# Designing a minibinder for a cobalamin-binding domain

The target is a cobalamin B12-binding domain-containing protein from Actinomycetes.

Target sequence: MLSPVQTSPTTVIPDVLEAAQTYDIRRLLFLLNQSQTTFGLGTTVDEIVMPSMRLVGRLWESGQADVGEEHVATVATQMWLGQVLANSVPPNRIGTVLLACGPSDLHSLGLECMAALLAERGADCRSLGSAVPTRSVAAAVARVRPVAVVLVSHSLKGRPGAVRTLTAAAQQGVDVYYAGAAFGLEGSRTGVPGCYLGERLSDAADLVVRLSLG

Starting binder: WSTSGERASIGLSPLEKTEDRIAILLYRLERADEGEREAIKAKLREALERLAEVAEPGDPNAIDVRAYVLRAIA

Backbone model:
Amino acid sequence: MLSPVQTSPTTVIPDVLEAAQTYDIRRLLFLLNQSQTTFGLGTTVDEIVMPSMRLVGRLWESGQADVGEEHVATVATQMWLGQVLANSVPPNRIGTVLLACGPSDLHSLGLECMAALLAERGADCRSLGSAVPTRSVAAAVARVRPVAVVLVSHSLKGRPGAVRTLTAAAQQGVDVYYAGAAFGLEGSRTGVPGCYLGERLSDAADLVVRLSLG
Amino acid sequence: WSTSGERASIGLSPLEKTEDRIAILLYRLERADEGEREAIKAKLREALERLAEVAEPGDPNAIDVRAYVLRAIA
Repeated sequence: MLSPVQTSPTTVIPDVLEAAQTYDIRRLLFLLNQSQTTFGLGTTVDEIVMPSMRLVGRLWESGQADVGEEHVATVATQMWLGQVLANSVPPNRIGTVLLACGPSDLHSLGLECMAALLAERGADCRSLGSAVPTRSVAAAVARVRPVAVVLVSHSLKGRPGAVRTLTAAAQQGVDVYYAGAAFGLEGSRTGVPGCYLGERLSDAADLVVRLSLG
Repeated sequence: WSTSGERASIGLSPLEKTEDRIAILLYRLERADEGEREAIKAKLREALERLAEVAEPGDPNAIDVRAYVLRAIA
């Protein structure tokens, strides 16, 4: 039958990296689907997807992996998330959450994982994706009137734009939440409106539900 | 949240950093030629010592990771 290697999420990661190295989208989807069945969505995101994508990114930046390997891993994960969302139970209308990466932030995979985790909890998620200008988030808040906005910023360079976006949303009376490497150090959170979500996406989803949707 | 290299490590706990290191070392071990394998195995043994330091006693994931790594380097 299956090897005992499947008893820990951490031990799946080498298989994900190998599948990415060989551009094997079907193997990547299989590993993510099996992981979801075995561990659930939250653990699969927190303990397999995010660490795997972090490590693929590190291999690519260090020259030990081609950018095509990173792209295949990203594409496969996005396909899996689309499948997760398509198979989810329709939202119970517990509230609408708007999600965006800041104006200079090009990487939305963590945000997409968060949207799936919130959708699993019954939220109506509206994701604007990457590199969203402040004015576009402000316009979406006015149109949609979400109960919460989740904003991600990945670097200190992108932080000022992200803070402007959080401020604009908060001025419309919406709960605002933020995450990402731009806010990882405690000093980087000084003066930022809203609530920092931490690094674990399933805990972040629980917090948003508890504070804005419960 | 972030998947970019070293920036993605900001905010990770000592346990999470150790687990990441073990995962990448296991991946490298499978690709290593004969001259590289012993160096990687040595680094895995060091990482297991660190795992024992940062994981809570009886952590089921840490126990499973340790068992898996020991089989891989045997």

All structures and binding outcomes here are predictions from modeled complexes, not measurements.

1. Variant G5->S with N61->H is predicted to lower affinity. The binder's G5 sits in a loop and its N61 in helix 3. Neither the start nor the variant has a reliable placement on the target, so contacts cannot explain the result.

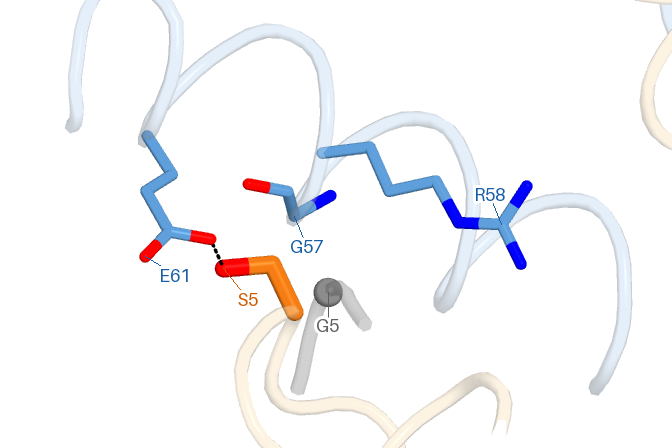
G5->S near target G57, R58 and E61, with the old side chain gray, the new one orange and target residues blue. Dashes in these pictures mark polar contacts in a single prediction; the text follows the consensus of the predictions, so the two can differ.

2. If W1->M is made, binding is likely to be poorer. The binder's first residue trades a broad aromatic ring for a flexible chain, but both complexes are too uncertain to interpret.

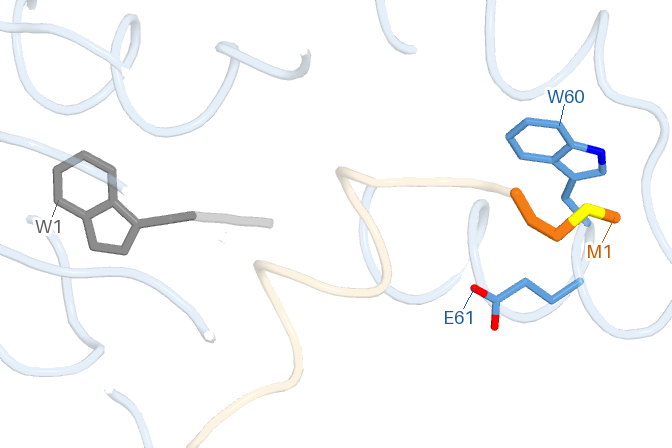
W1->M near target W60 and E61, with the old binder laid onto the new pose.

3. If W1->A and D20->R were made, binding would probably be compromised. The ring goes and a charge in helix 1 is reversed, again with no dependable pose. The start remains the incumbent.

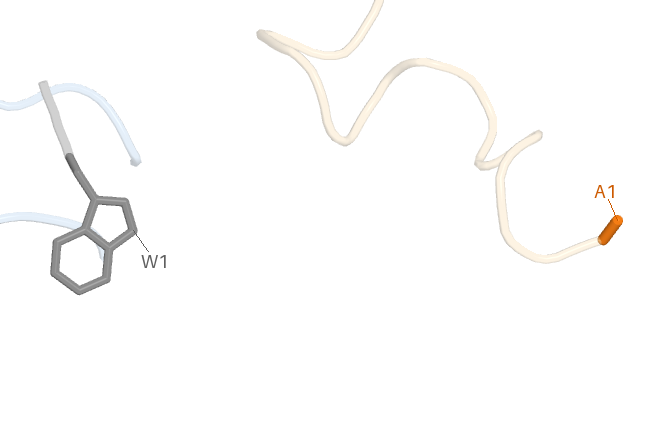
W1->A, with the old binder laid onto the new pose and no target residue close enough to draw.

4. Variant S9->E is predicted to enhance affinity and becomes the incumbent. The binder now has a well-defined pose, yet its new loop glutamate makes no consistent target contact. Attraction to the target's nearby R58 is plausible, but the contacts don't establish a cause.

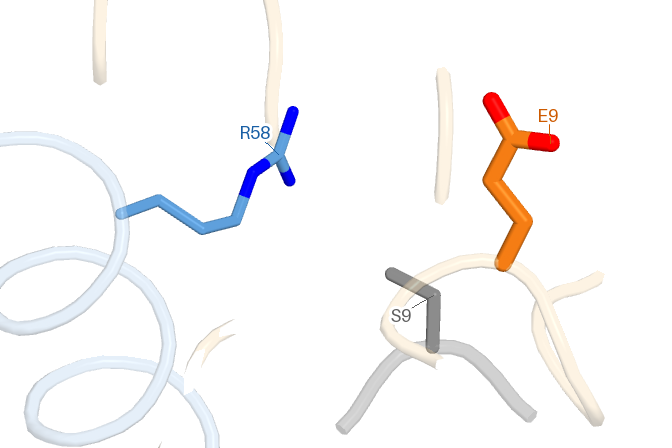
S9->E near target R58.

5. With D20->N and R31->Q, binding is likely to be far poorer. In the incumbent's helix 1, D20 forms salt bridges with target R54 and R58 and touches L55, while R31 rests on target Q21 and pairs with E69. Neutral amides cannot form salt bridges, which may be why the pose becomes uncertain.

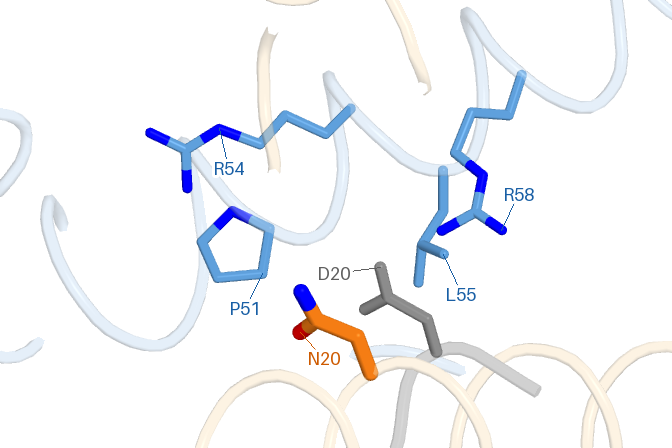
D20->N among target P51, R54, L55 and R58.

6. Making D20->Y and Y27->S would probably compromise binding severely. The binder's Y27, also in helix 1, lies against target L17, Q21 and L59 and hydrogen-bonds to E69 and the Q64 backbone. Serine lacks that reach, and tyrosine lacks D20's charge. Either loss could explain why no clear pose survives.

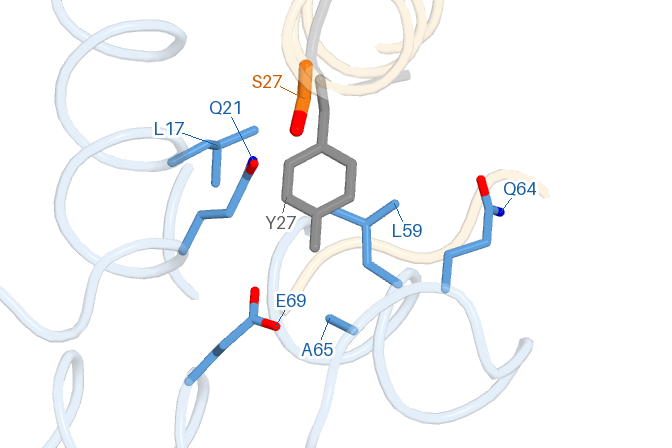
Y27->S near target L17, Q21, L59, Q64, A65 and E69, with the variant laid onto the earlier design's pose.

7. Variant W1->M, now on the E9 background, is predicted to lower affinity. The incumbent's W1 nestles among target M114, V150, V152, A179, L197, E199, L201 and A204 and hydrogen-bonds to the G198 backbone. Methionine leaves the pose unresolved, suggesting that this largely nonpolar pocket needs tryptophan's bulk, its ring NH, or both.

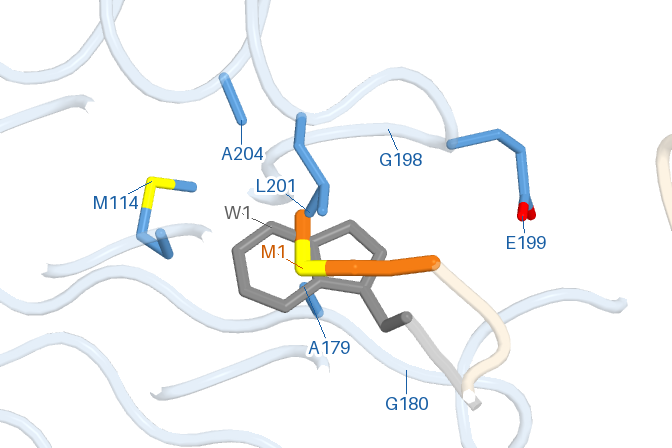
W1->M among target M114, A179, G180, G198, E199, L201 and A204.

8. If A8->P and Y27->W are made, binding is likely to be poorer. The binder's A8 touches target R54, and proline would constrain its loop. Tryptophan keeps position 27 aromatic but is bulkier and has no hydroxyl. The model cannot place this variant reliably, and either substitution could be responsible.

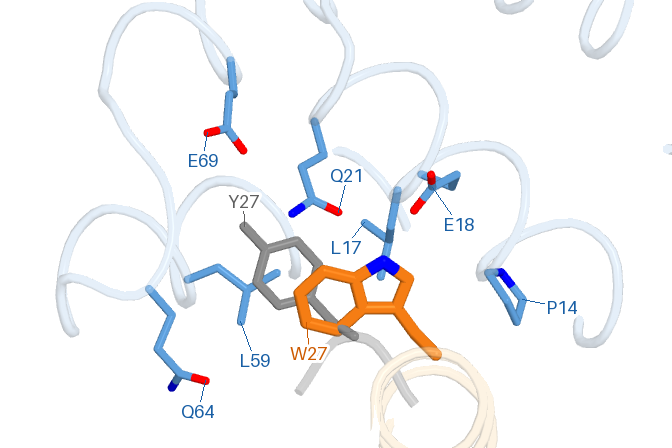
Y27->W among target P14, L17, E18, Q21, L59, Q64 and E69.

9. If Y68->D were made, binding would probably be compromised. From the binder's helix 3, Y68 covers target T11 and P14 and hydrogen-bonds to D15. Aspartate removes the ring and brings a negative charge toward D15, plausible reasons for the now doubtful pose.

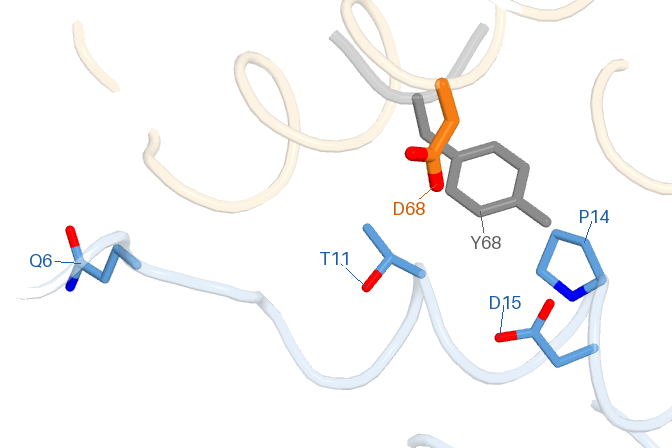
Y68->D near target Q6, T11, P14 and D15.

10. Variant S4->A with D20->Q is predicted to lower affinity. The binder's loop residue S4 only grazes target E61, whereas D20 holds R54 and R58. The pose becomes uncertain, and the lost charge is the likelier cause, though it is not tested alone.

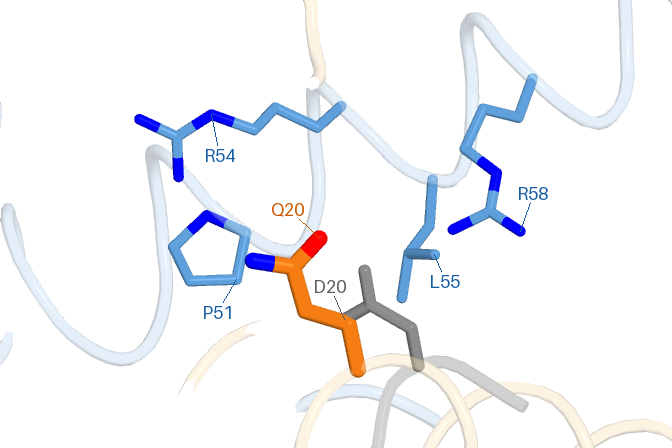
D20->Q among target P51, R54, L55 and R58.

11. With L26->E and N61->H, binding is likely to be far poorer. The binder's L26, in helix 1, rests on target P14, and its N61 touches target S8 and hydrogen-bonds to T10. Glutamate puts charge at a nonpolar contact, and histidine changes the hydrogen-bond geometry. Either could unsettle the pose, which is no longer well defined.

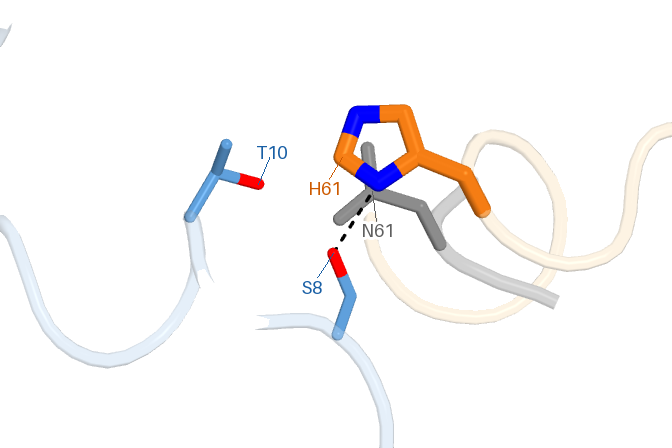
N61->H near target S8 and T10.

12. Making A23->F would probably improve binding greatly, and it gives a new incumbent. Alanine in the binder's helix 1 only brushes target I13, L17 and L55, while phenylalanine fits against T10, I13, P14 and L55. Filling this mostly hydrophobic space appears to outweigh the contacts lost between binder R7 and target A181, and binder E19 and target T10.

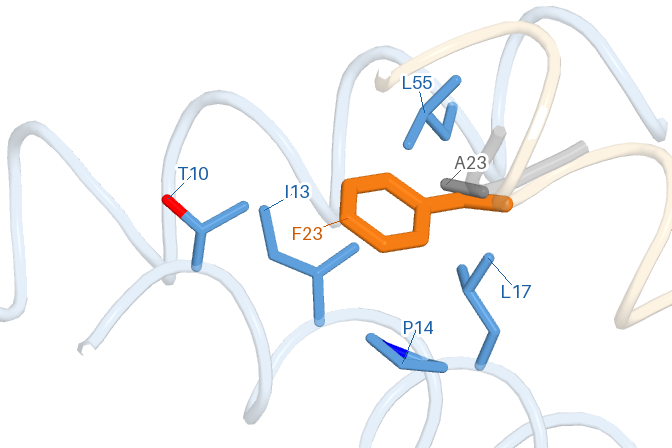
A23->F among target T10, I13, P14, L17 and L55.

13. Variant F23->E with R71->E is predicted to lower affinity sharply, and it has no trustworthy pose. The binder's R71, in helix 3, has no lasting target contact. That points to replacing F23's ring with a charge in hydrophobic surroundings, although R71->E could contribute.

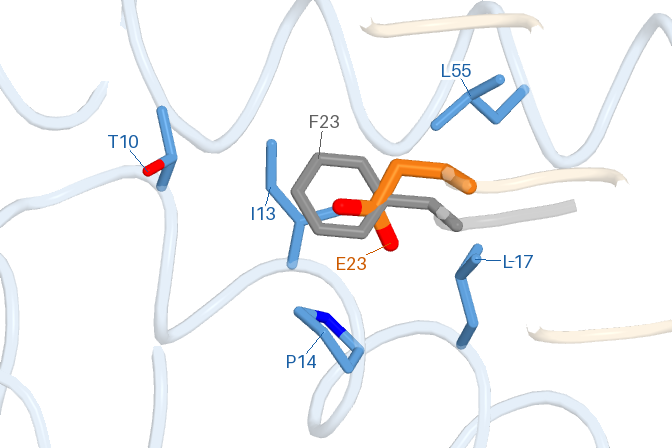
F23->E among target T10, I13, P14, L17 and L55.

14. If W1->Y and Y68->Q are made, binding is likely to be poorer. The binder's Y1 still reaches target V152, A179, E199 and L201 and adds G180, but loses G110, M114, V150, L197, A204 and the G198 hydrogen bond. Its Q68 touches target T11 and P14, exchanging the D15 hydrogen bond for one to the T11 backbone. A less filled pocket, the lost D15 bond or both may be the cost.

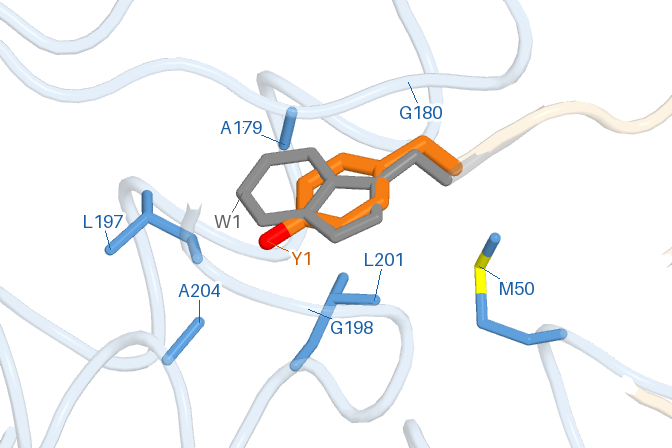
W1->Y near target M50, A179, G180, L197, G198, L201 and A204.

15. If R31->K and V65->L were made, binding would probably be improved, and both enter the incumbent. The binder's K31 keeps its contact with target Q21 and swaps the E69 salt bridge for a hydrogen bond to the Q64 backbone. In helix 3, L65 settles against target T10, which valine only skimmed. Either change may supply the gain.

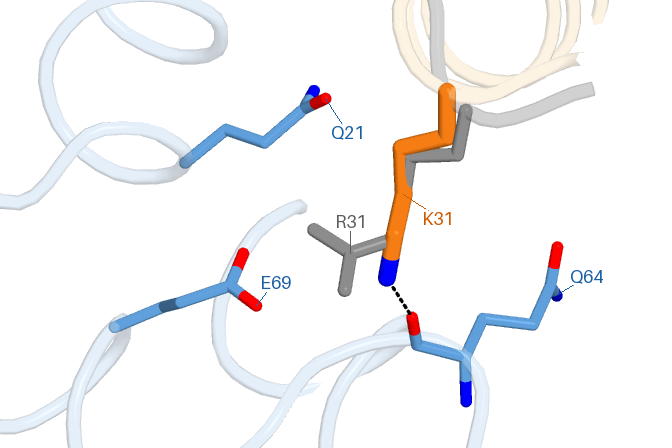
R31->K near target Q21, Q64 and E69.

16. Variant E19->F with E30->I is predicted to enhance affinity, and both helix 1 substitutions are kept. The binder's F19 lies against target T10, which glutamate hardly reached. Its I30 touches target E18 and Q21, removing a negative charge beside E18, and its N61 gains a hydrogen bond to the T10 backbone. Closer packing and less repulsion may both help.

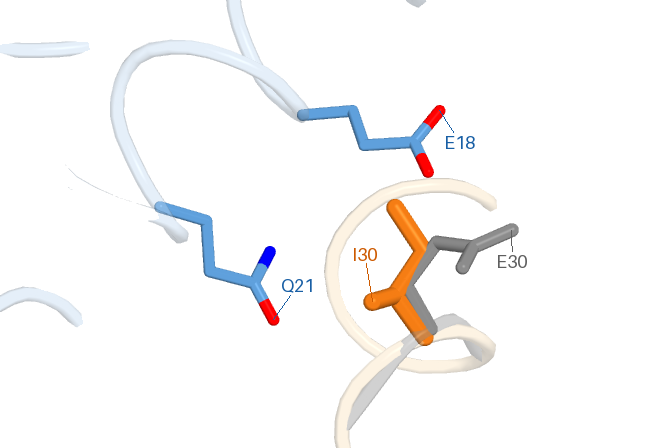
E30->I near target E18 and Q21.

The best design carries S9->E, E19->F, A23->F, E30->I, R31->K and V65->L and is predicted to bind far better than the start. In its well-defined complex, binder E9 forms a salt bridge with target R58, and binder K31 forms one with target E69.

Final binder: WSTSGERAEIGLSPLEKTFDRIFILLYRLIKADEGEREAIKAKLREALERLAEVAEPGDPNAIDLRAYVLRAIA

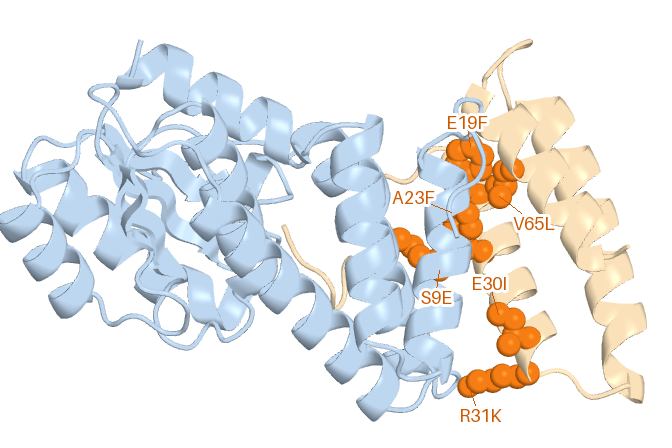
The final complex, with the target pale blue, the binder pale orange and side chains that differ from the start as orange spheres.

For this target, the predictions favor tryptophan at binder position 1 for the pocket around M114 and L201, phenylalanine at 23 against I13, P14 and L55, tyrosine at 68 beside P14 and D15, and glutamate at 9 near R58. Each has support from a single substitution.

Paired substitutions suggest, less firmly, an aspartate at binder position 20 for target R54 and R58, tyrosine at 27 for L59 and E69, and lysine at 31 for Q64 and E69. They also point to nonpolar side chains at 19, 26, 30 and 65 along the target's T10 to Q21 stretch, with asparagine at 61 hydrogen-bonding to T10.

The predictions argue against shrinking W1, removing D20's negative charge, or placing acidic side chains on the P14 patch or beside the target's D15 and E18.